# Designing a nanobody against a PqqD family protein

The target is a PqqD family protein from Halobacteriovorax, possibly a single domain of it. Its site combines a helical surface with loops at both ends of the chain.

Target sequence: MSTFENIKIKFQEEIVSRKNENGSVILMKMDNSDVFFKVDGIAAEIYKELEKGKPLSEIFTSLTEKFPGKEDQITNDINSLLKKMRDYNLLCA

Starting nanobody: QVQLVETGGGLVQPGGSLRLSCTASGFTVILSDMTWYRQAPGKQRELVAVIRFLQTDANYTDSVRGRFTISRDNTKNMVYLQMNSLKPEDTAVYYCNVDGSSSWGQGTQVTVSS

Backbone model:
């Protein structure tokens, strides 16, 4: 089973995303903070699944099934994306 | 403001158990890397246990593996260290820490003595 908690990550309501044709996502915060950044690759897939409300442990499991042998990379990408979103105040407590 | 308050220490006989608590305010423990450290007299502070950001797995220093368990209570925003089969060499002040920060609480004294 996943090393990640079985929780749904909630986003601040001010988040706006734009999904590009190449699979990447632009994240913005709709307030006066000027938060803006691009997520691509596995991080974009992680974000799209989080946006659908999928529990974190299920996202980890589905990604490890889709990309066998990449468990360490997937772990690092989840942590990096979510720590970045936390640091930009995009996550709900 | 980030605050950490360690409680639950005390005097216990070898082979006994204690449960340490870390009460966190100003941040969310499930959204943080949470670590227990300890410092014995005349020694450097050493890592004891870690439970990582959004993960259920924990890692331990070898001397406590199988005896100590780190856990989180996300409802109470607390971290615990369950210490079983205590030995005199576990005598130390125990500190919790968030994200490897330089901020420390007062710690809680654990003394294992017959």
């Amino acid at each position: 089973m996943s090393t990640f908690e079985n929780i749904k990550i909630k986003f601040q309501e001010e988040i706006v995303s734009r999904k590009n044709e190449n699979g990447s996502v632009i994240l913005m915060k709709m307030d006066n903070s000027d938060v803006f950044f691009k997520v691509d690759g596995i991080a974009a897939e992680i974000y799209k699944e989080l946006e659908k409300g999928k529990p974190l442990s299920e996202i980890f499991t589905s990604l490890t099934e889709k990309f066998p042998g990449k468990e360490d990379q997937i772990t690092n990408d989840i942590n990096s994306l979510l720590k970045k979103m936390r640091d930009y105040n995009l996550l709900c407590a | 403001q980030v605050q950490l308050v360690e409680t639950g220490g005390g005097l216990v006989q070898p082979g006994g158990s204690l449960r340490l608590s870390c009460t966190a305010s100003g941040f969310t423990v499930i959204l943080s890397d949470m670590t227990w450290y300890r410092q014995a007299p005349g020694k450097q502070r050493e890592l004891v246990a870690v439970i990582r950001f959004l993960q259920t797995d924990a890692n331990y220093t070898d001397s406590v593996r199988g005896r100590f368990t780190i856990s989180r209570d996300n409802t109470k925003n607390m971290v615990y260290l369950q210490m079983n089969s205590l030995k005199p060499e576990d005598t130390a002040v125990y500190y919790c820490n968030v994200d490897g920060s330089s901020s420390w609480g007062q710690g809680t004294q654990v003394t294992v003595s017959s």

Numbering runs sequentially along each chain, rather than by an antibody scheme. Every structure and binding effect here is computed, and none is measured.

Initially, the nanobody's CDR2 loop pairs backbones with target Thr3 and Glu5, while its Asp33, Arg72 and Asp99 form salt bridges with target Lys83, Glu5 and Arg86, respectively. Each candidate modifies the current lead, the best design so far, and is compared with it.

## 1. Leu31Tyr

What does Leu31Tyr do in CDR1?

Prediction: It binds better and becomes the current lead. Tyrosine keeps leucine's backbone hydrogen bond to target Arg86, adds contact with target Leu91 and Ala93, and hydrogen-bonds to the target's Cys92 backbone. Its longer reach probably helps.

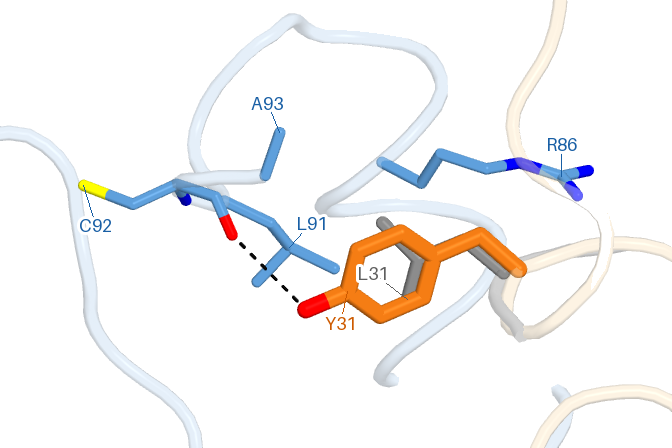
Leu31Tyr, with the old side chain gray, the new orange, and target Arg86, Leu91, Cys92 and Ala93 blue. Only one of the repeated predictions is pictured each time, with dashes for its possible hydrogen bonds; only those that persist from model to model count as bonds in the text.

## 2. Tyr31Phe + Gln55Ile

How does Tyr31Phe fare with Gln55Ile in CDR2?

Prediction: Binding is far worse. Tyr31 loses the hydroxyl that can bond to target Cys92, and the residue against target Phe4 becomes branched and nonpolar. No reliable binding arrangement emerges, leaving the cause open.

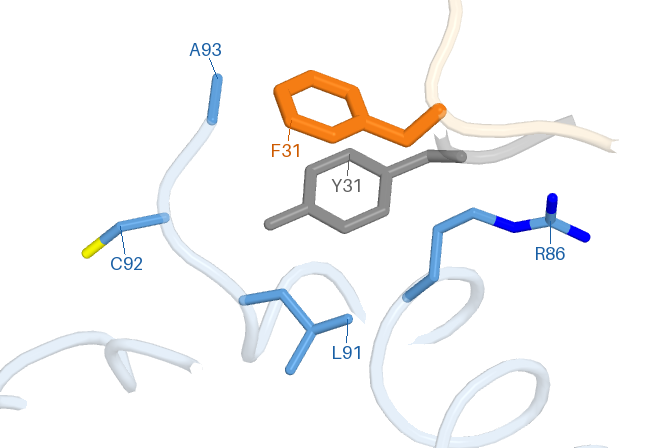
Tyr31Phe overlaid on the earlier pose, beside target Arg86, Leu91, Cys92 and Ala93.

## 3. Tyr31Phe + Phe53Tyr

What if Tyr31Phe accompanies Phe53Tyr in CDR2?

Prediction: This candidate binds far worse. One hydroxyl leaves CDR1, and another joins the ring that lay against target Leu82, Lys83 and Arg86. The nanobody's placement is too uncertain to blame either.

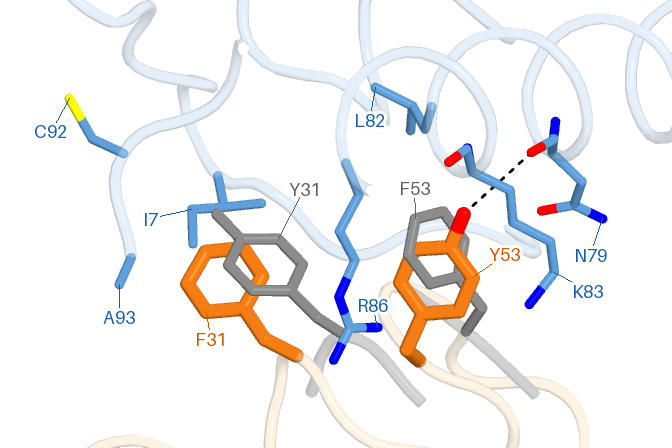
Phe53Tyr + Tyr31Phe, near target Leu82, Lys83, Arg86 and Cys92.

## 4. Asp57Thr + Asp99Ala

What follows from Asp57Thr in CDR2 plus Asp99Ala in CDR3?

Prediction: The pair binds worse. Asp57 hydrogen-bonded to target Thr3 and touched target Ser2, whereas threonine only grazes them. Uncharged Ala99 gives up the salt bridge to target Arg86. Either loss could matter.

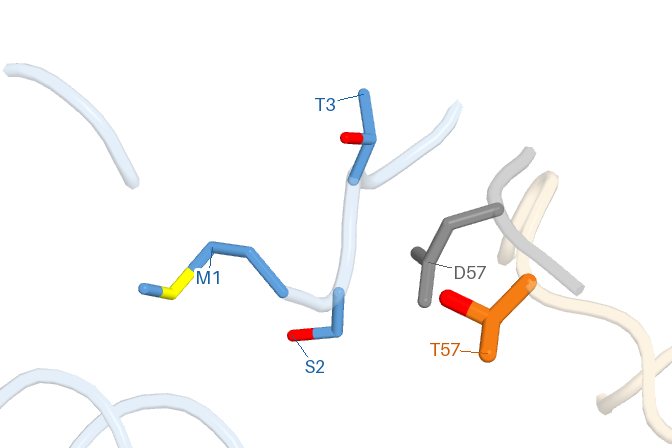
Asp57Thr beside target Met1, Ser2 and Thr3.

## 5. Ile30Lys

How does CDR1 respond to Ile30Lys?

Prediction: Binding gets worse. Isoleucine rested against target Glu5 and Ile7, while lysine merely brushes target Ile7 and Ala93 and forms no salt bridge. Nonpolar contact seems more useful here than charge.

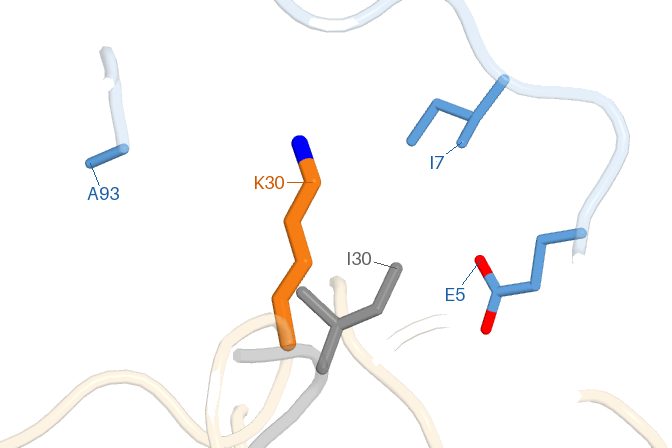
Ile30Lys with target Glu5, Ile7 and Ala93.

## 6. Tyr31Ile

What happens with Tyr31Ile in CDR1?

Prediction: It binds far worse, with no dependable pose. Isoleucine lacks the ring and hydroxyl that reached target Leu91 through Ala93. Since leucine was tolerated, branching next to the backbone may be an added problem.

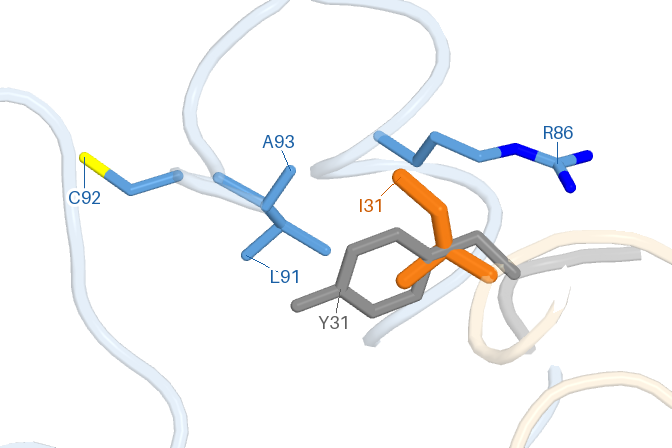
Tyr31Ile with target Arg86, Leu91, Cys92 and Ala93.

## 7. Asp57Thr

What does Asp57Thr do alone in CDR2?

Prediction: Binding is about the same, and the current lead stays. The hydrogen bonds to target Thr3 disappear, while nanobody Leu54 gains contact with target Phe4. This points to Asp99Ala as the likely cost in candidate 4.

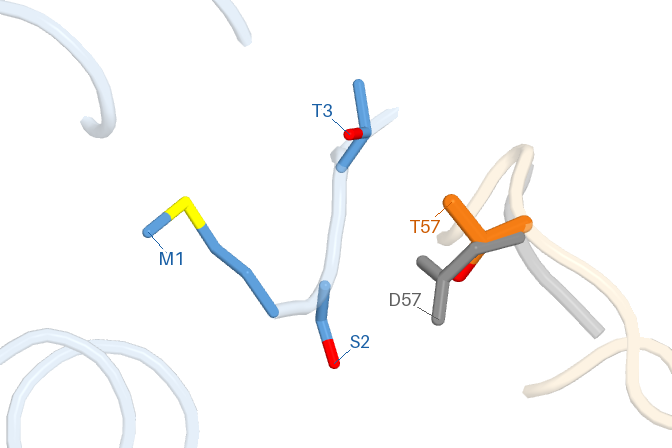
Asp57Thr next to target Met1, Ser2 and Thr3.

## 8. Phe53Leu

What is the effect of Phe53Leu in CDR2?

Prediction: It binds far better and becomes the current lead. Leucine retains target Leu82 and Lys83 but leaves target Arg86. Nanobody Arg52 now reaches target Asn76 and Asn79, and Leu54 meets target Ile7, although Tyr31 loses its bond to target Cys92. The smaller side chain may let CDR2 settle more snugly.

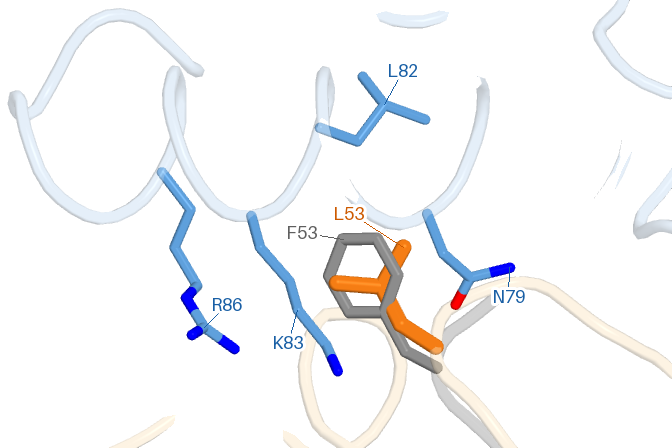
Phe53Leu among target Asn79, Leu82, Lys83 and Arg86.

## 9. Thr28Tyr + Gln55His

How do Thr28Tyr in CDR1 and Gln55His in CDR2 perform together?

Prediction: They bind worse. Tyr28 newly touches target Cys92 and Ala93, and histidine preserves glutamine's contacts with target Phe4 and Asn79. However, nanobody Arg52 loses both target asparagines, which may outweigh the gain.

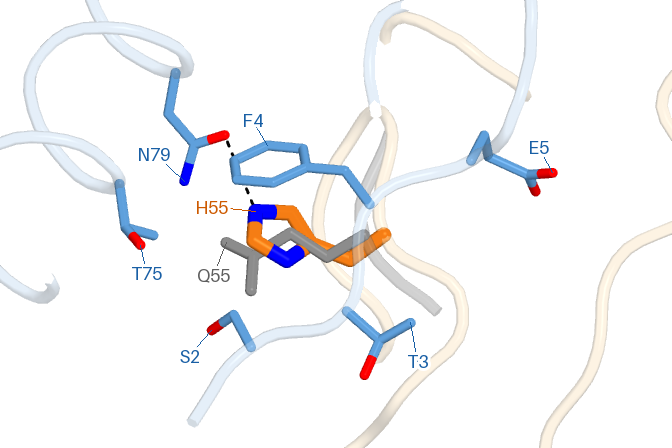
Gln55His with target Phe4, Thr75 and Asn79.

## 10. Arg52His + Thr56Tyr

What comes of Arg52His + Thr56Tyr, both in CDR2?

Prediction: The result is far worse binding. The shorter histidine loses target Asn76 and Asn79. Tyr56 keeps the backbone pairing with target Thr3 and lies along the neighboring residues, but forfeits threonine's side-chain hydrogen bonds. Either substitution could be responsible.

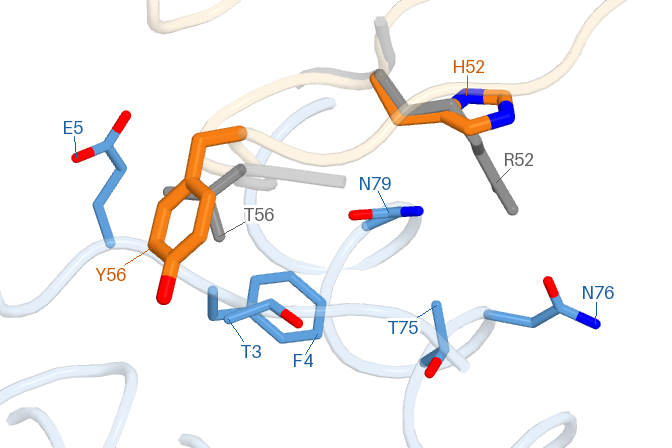
Thr56Tyr + Arg52His with target Thr3, Phe4, Glu5, Asn76 and Asn79.

## 11. Tyr31Phe + Thr56Pro

What if Tyr31Phe is combined with Thr56Pro in CDR2?

Prediction: This binds far worse. Phe31 keeps its backbone bond to target Arg86 and adds contact with target Ile9 and Leu91. Proline, lacking a backbone NH and a hydroxyl, loses all of threonine's hydrogen bonds to target Thr3. That is a plausible cause, though Tyr31Phe may contribute.

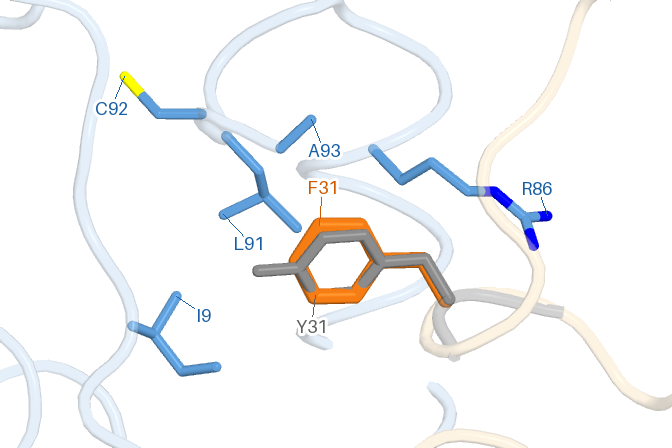
Tyr31Phe with target Ile9, Arg86 and Leu91.

## 12. Leu54Phe

How does Leu54Phe fare in CDR2?

Prediction: Binding is far worse. Phenylalanine keeps the backbone bond to target Glu5 and the same hydrophobic neighbors, target Ile7, Ile9, Leu56 and Leu82. The contacts do not explain the drop, though the ring may fit this pocket poorly.

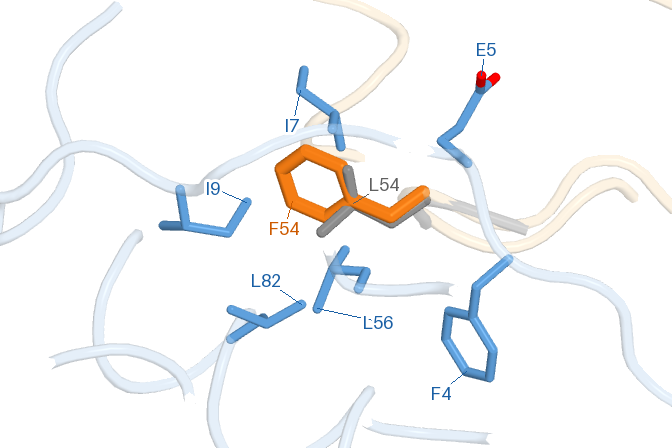
Leu54Phe among target Glu5, Ile7, Ile9, Leu56 and Leu82.

## 13. Ser32Phe + Asp57Gln

What results from Ser32Phe in CDR1 plus Asp57Gln in CDR2?

Prediction: The candidate binds worse. Phe32 leans on target Arg86, which serine only skimmed, but Gln57 drops the hydrogen bonds to target Thr3. Nanobody Asp33 loses its salt bridge to target Lys83, and Arg52 leaves the asparagines to sit near that like charge. Neither substitution is isolated.

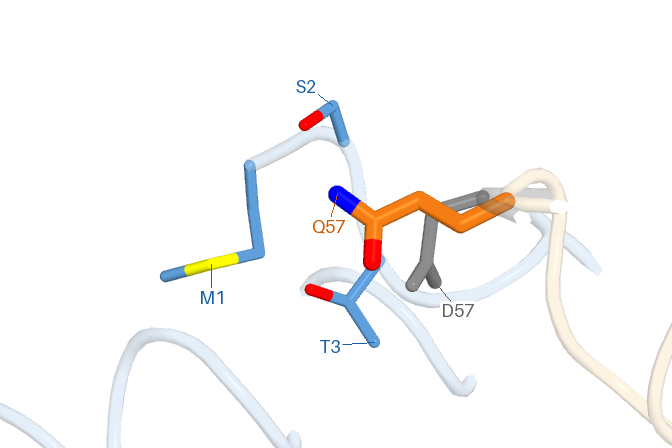
Asp57Gln beside target Met1, Ser2 and Thr3.

## 14. Ser32Tyr

What does Ser32Tyr do in CDR1?

Prediction: Binding is essentially unchanged, so the current lead stays. The ring rests on target Arg86, and nanobody Leu53 gains target Asn79, but these extra contacts apparently add little.

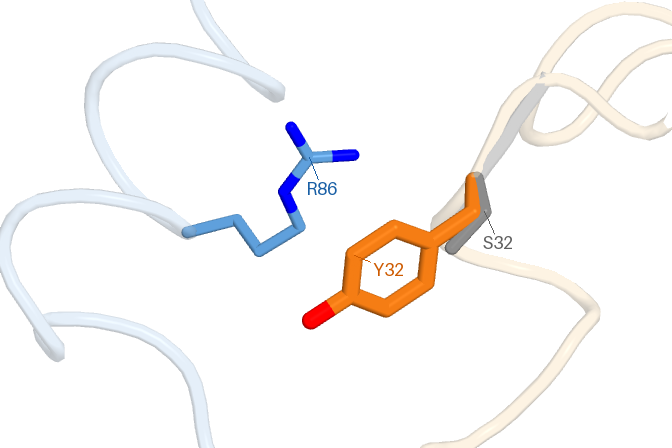
Ser32Tyr beside target Arg86.

## 15. Arg52Asn

How does CDR2 respond to Arg52Asn?

Prediction: It binds far worse. Arginine's hydrogen bond to target Asn76 and contact with target Asn79 vanish, and nanobody Thr56 and Asp57 each lose a bond to target Thr3. Like histidine, asparagine may simply be too short.

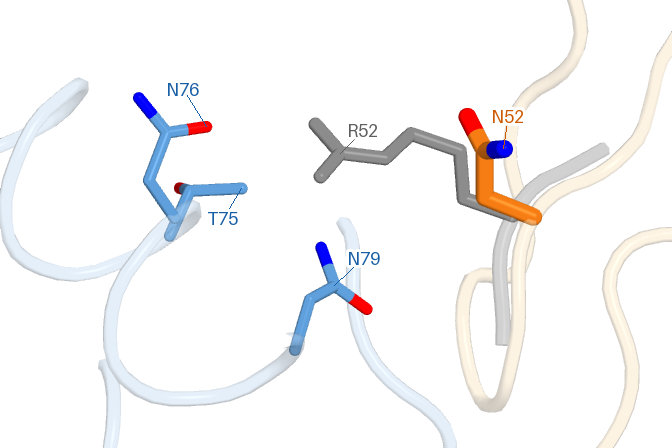
Arg52Asn with target Thr75, Asn76 and Asn79.

## 16. Asp33Glu + Leu53Phe

What follows from Asp33Glu in CDR1 with Leu53Phe in CDR2?

Prediction: Far worse binding follows. Glutamate keeps the charge but loses the salt bridge to target Lys83. Phe53 regains target Arg86, while nanobody Arg52 loses both target asparagines. Reversing candidate 8 probably explains much of the drop.

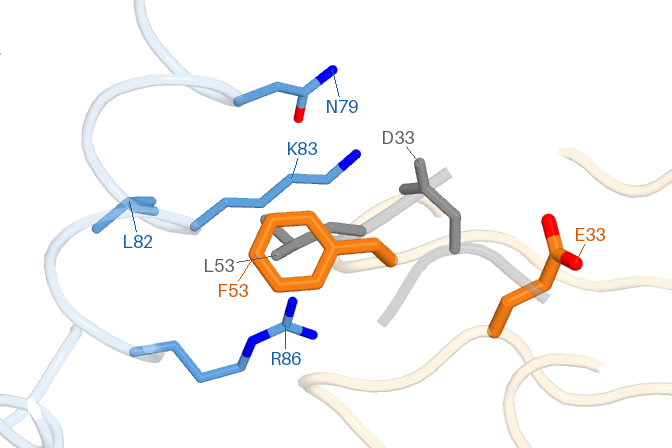
Leu53Phe + Asp33Glu with target Asn79, Leu82, Lys83 and Arg86.

## 17. Ile30Leu + Ser32Tyr

How do Ile30Leu and Ser32Tyr perform together in CDR1?

Prediction: The pair binds better and becomes the current lead. Position 30 shifts from target Glu5 to hydrophobic Ile7, Tyr32 covers target Arg86, and Tyr31 regains its bond to target Cys92. The gain comes despite losing Asp33's salt bridge and Arg52's asparagine contacts. Since Ser32Tyr alone was neutral, Ile30Leu probably supplies it, alone or through the pairing.

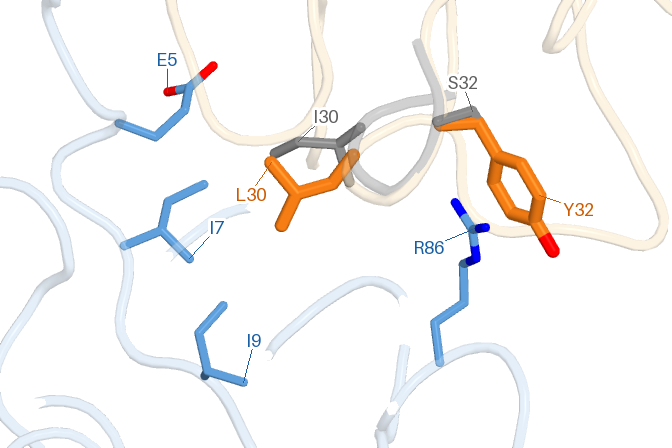
Ile30Leu + Ser32Tyr with target Glu5, Ile7, Ile9 and Arg86.

## What the target wants

Candidate 17 is the best overall, carrying Ile30Leu + Leu31Tyr + Ser32Tyr + Phe53Leu. It has a confidently modelled interface and is predicted to bind far better than the starting nanobody.

Final sequence: QVQLVETGGGLVQPGGSLRLSCTASGFTVLYYDMTWYRQAPGKQRELVAVIRLLQTDANYTDSVRGRFTISRDNTKNMVYLQMNSLKPEDTAVYYCNVDGSSSWGQGTQVTVSS

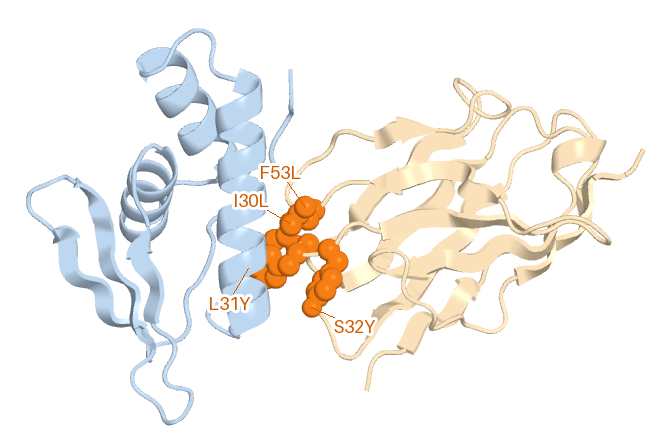
The final complex, with the target pale blue, the nanobody pale orange and the changed side chains as orange spheres.

The predictions favor leucine at nanobody positions 53 and 54, against the target's helical surface and hydrophobic pocket, and at position 30, against target Ile7. They favor tyrosine at 31, reaching the target's C-terminal loop, and an acidic residue at 99 for target Arg86. Thr56, which hydrogen-bonds to target Thr3, appears worth keeping, though it was never changed alone. Arginine is preferred at 52, even though its asparagine contacts are absent from the final model. Position 32 accepts tyrosine, and 57 accepts threonine.

The predictions argue against phenylalanine at 53 or 54, lysine at 30, isoleucine at 31 and asparagine at 52. Phenylalanine at 31 and proline or tyrosine at 56 are also suspect, but appeared only alongside other substitutions.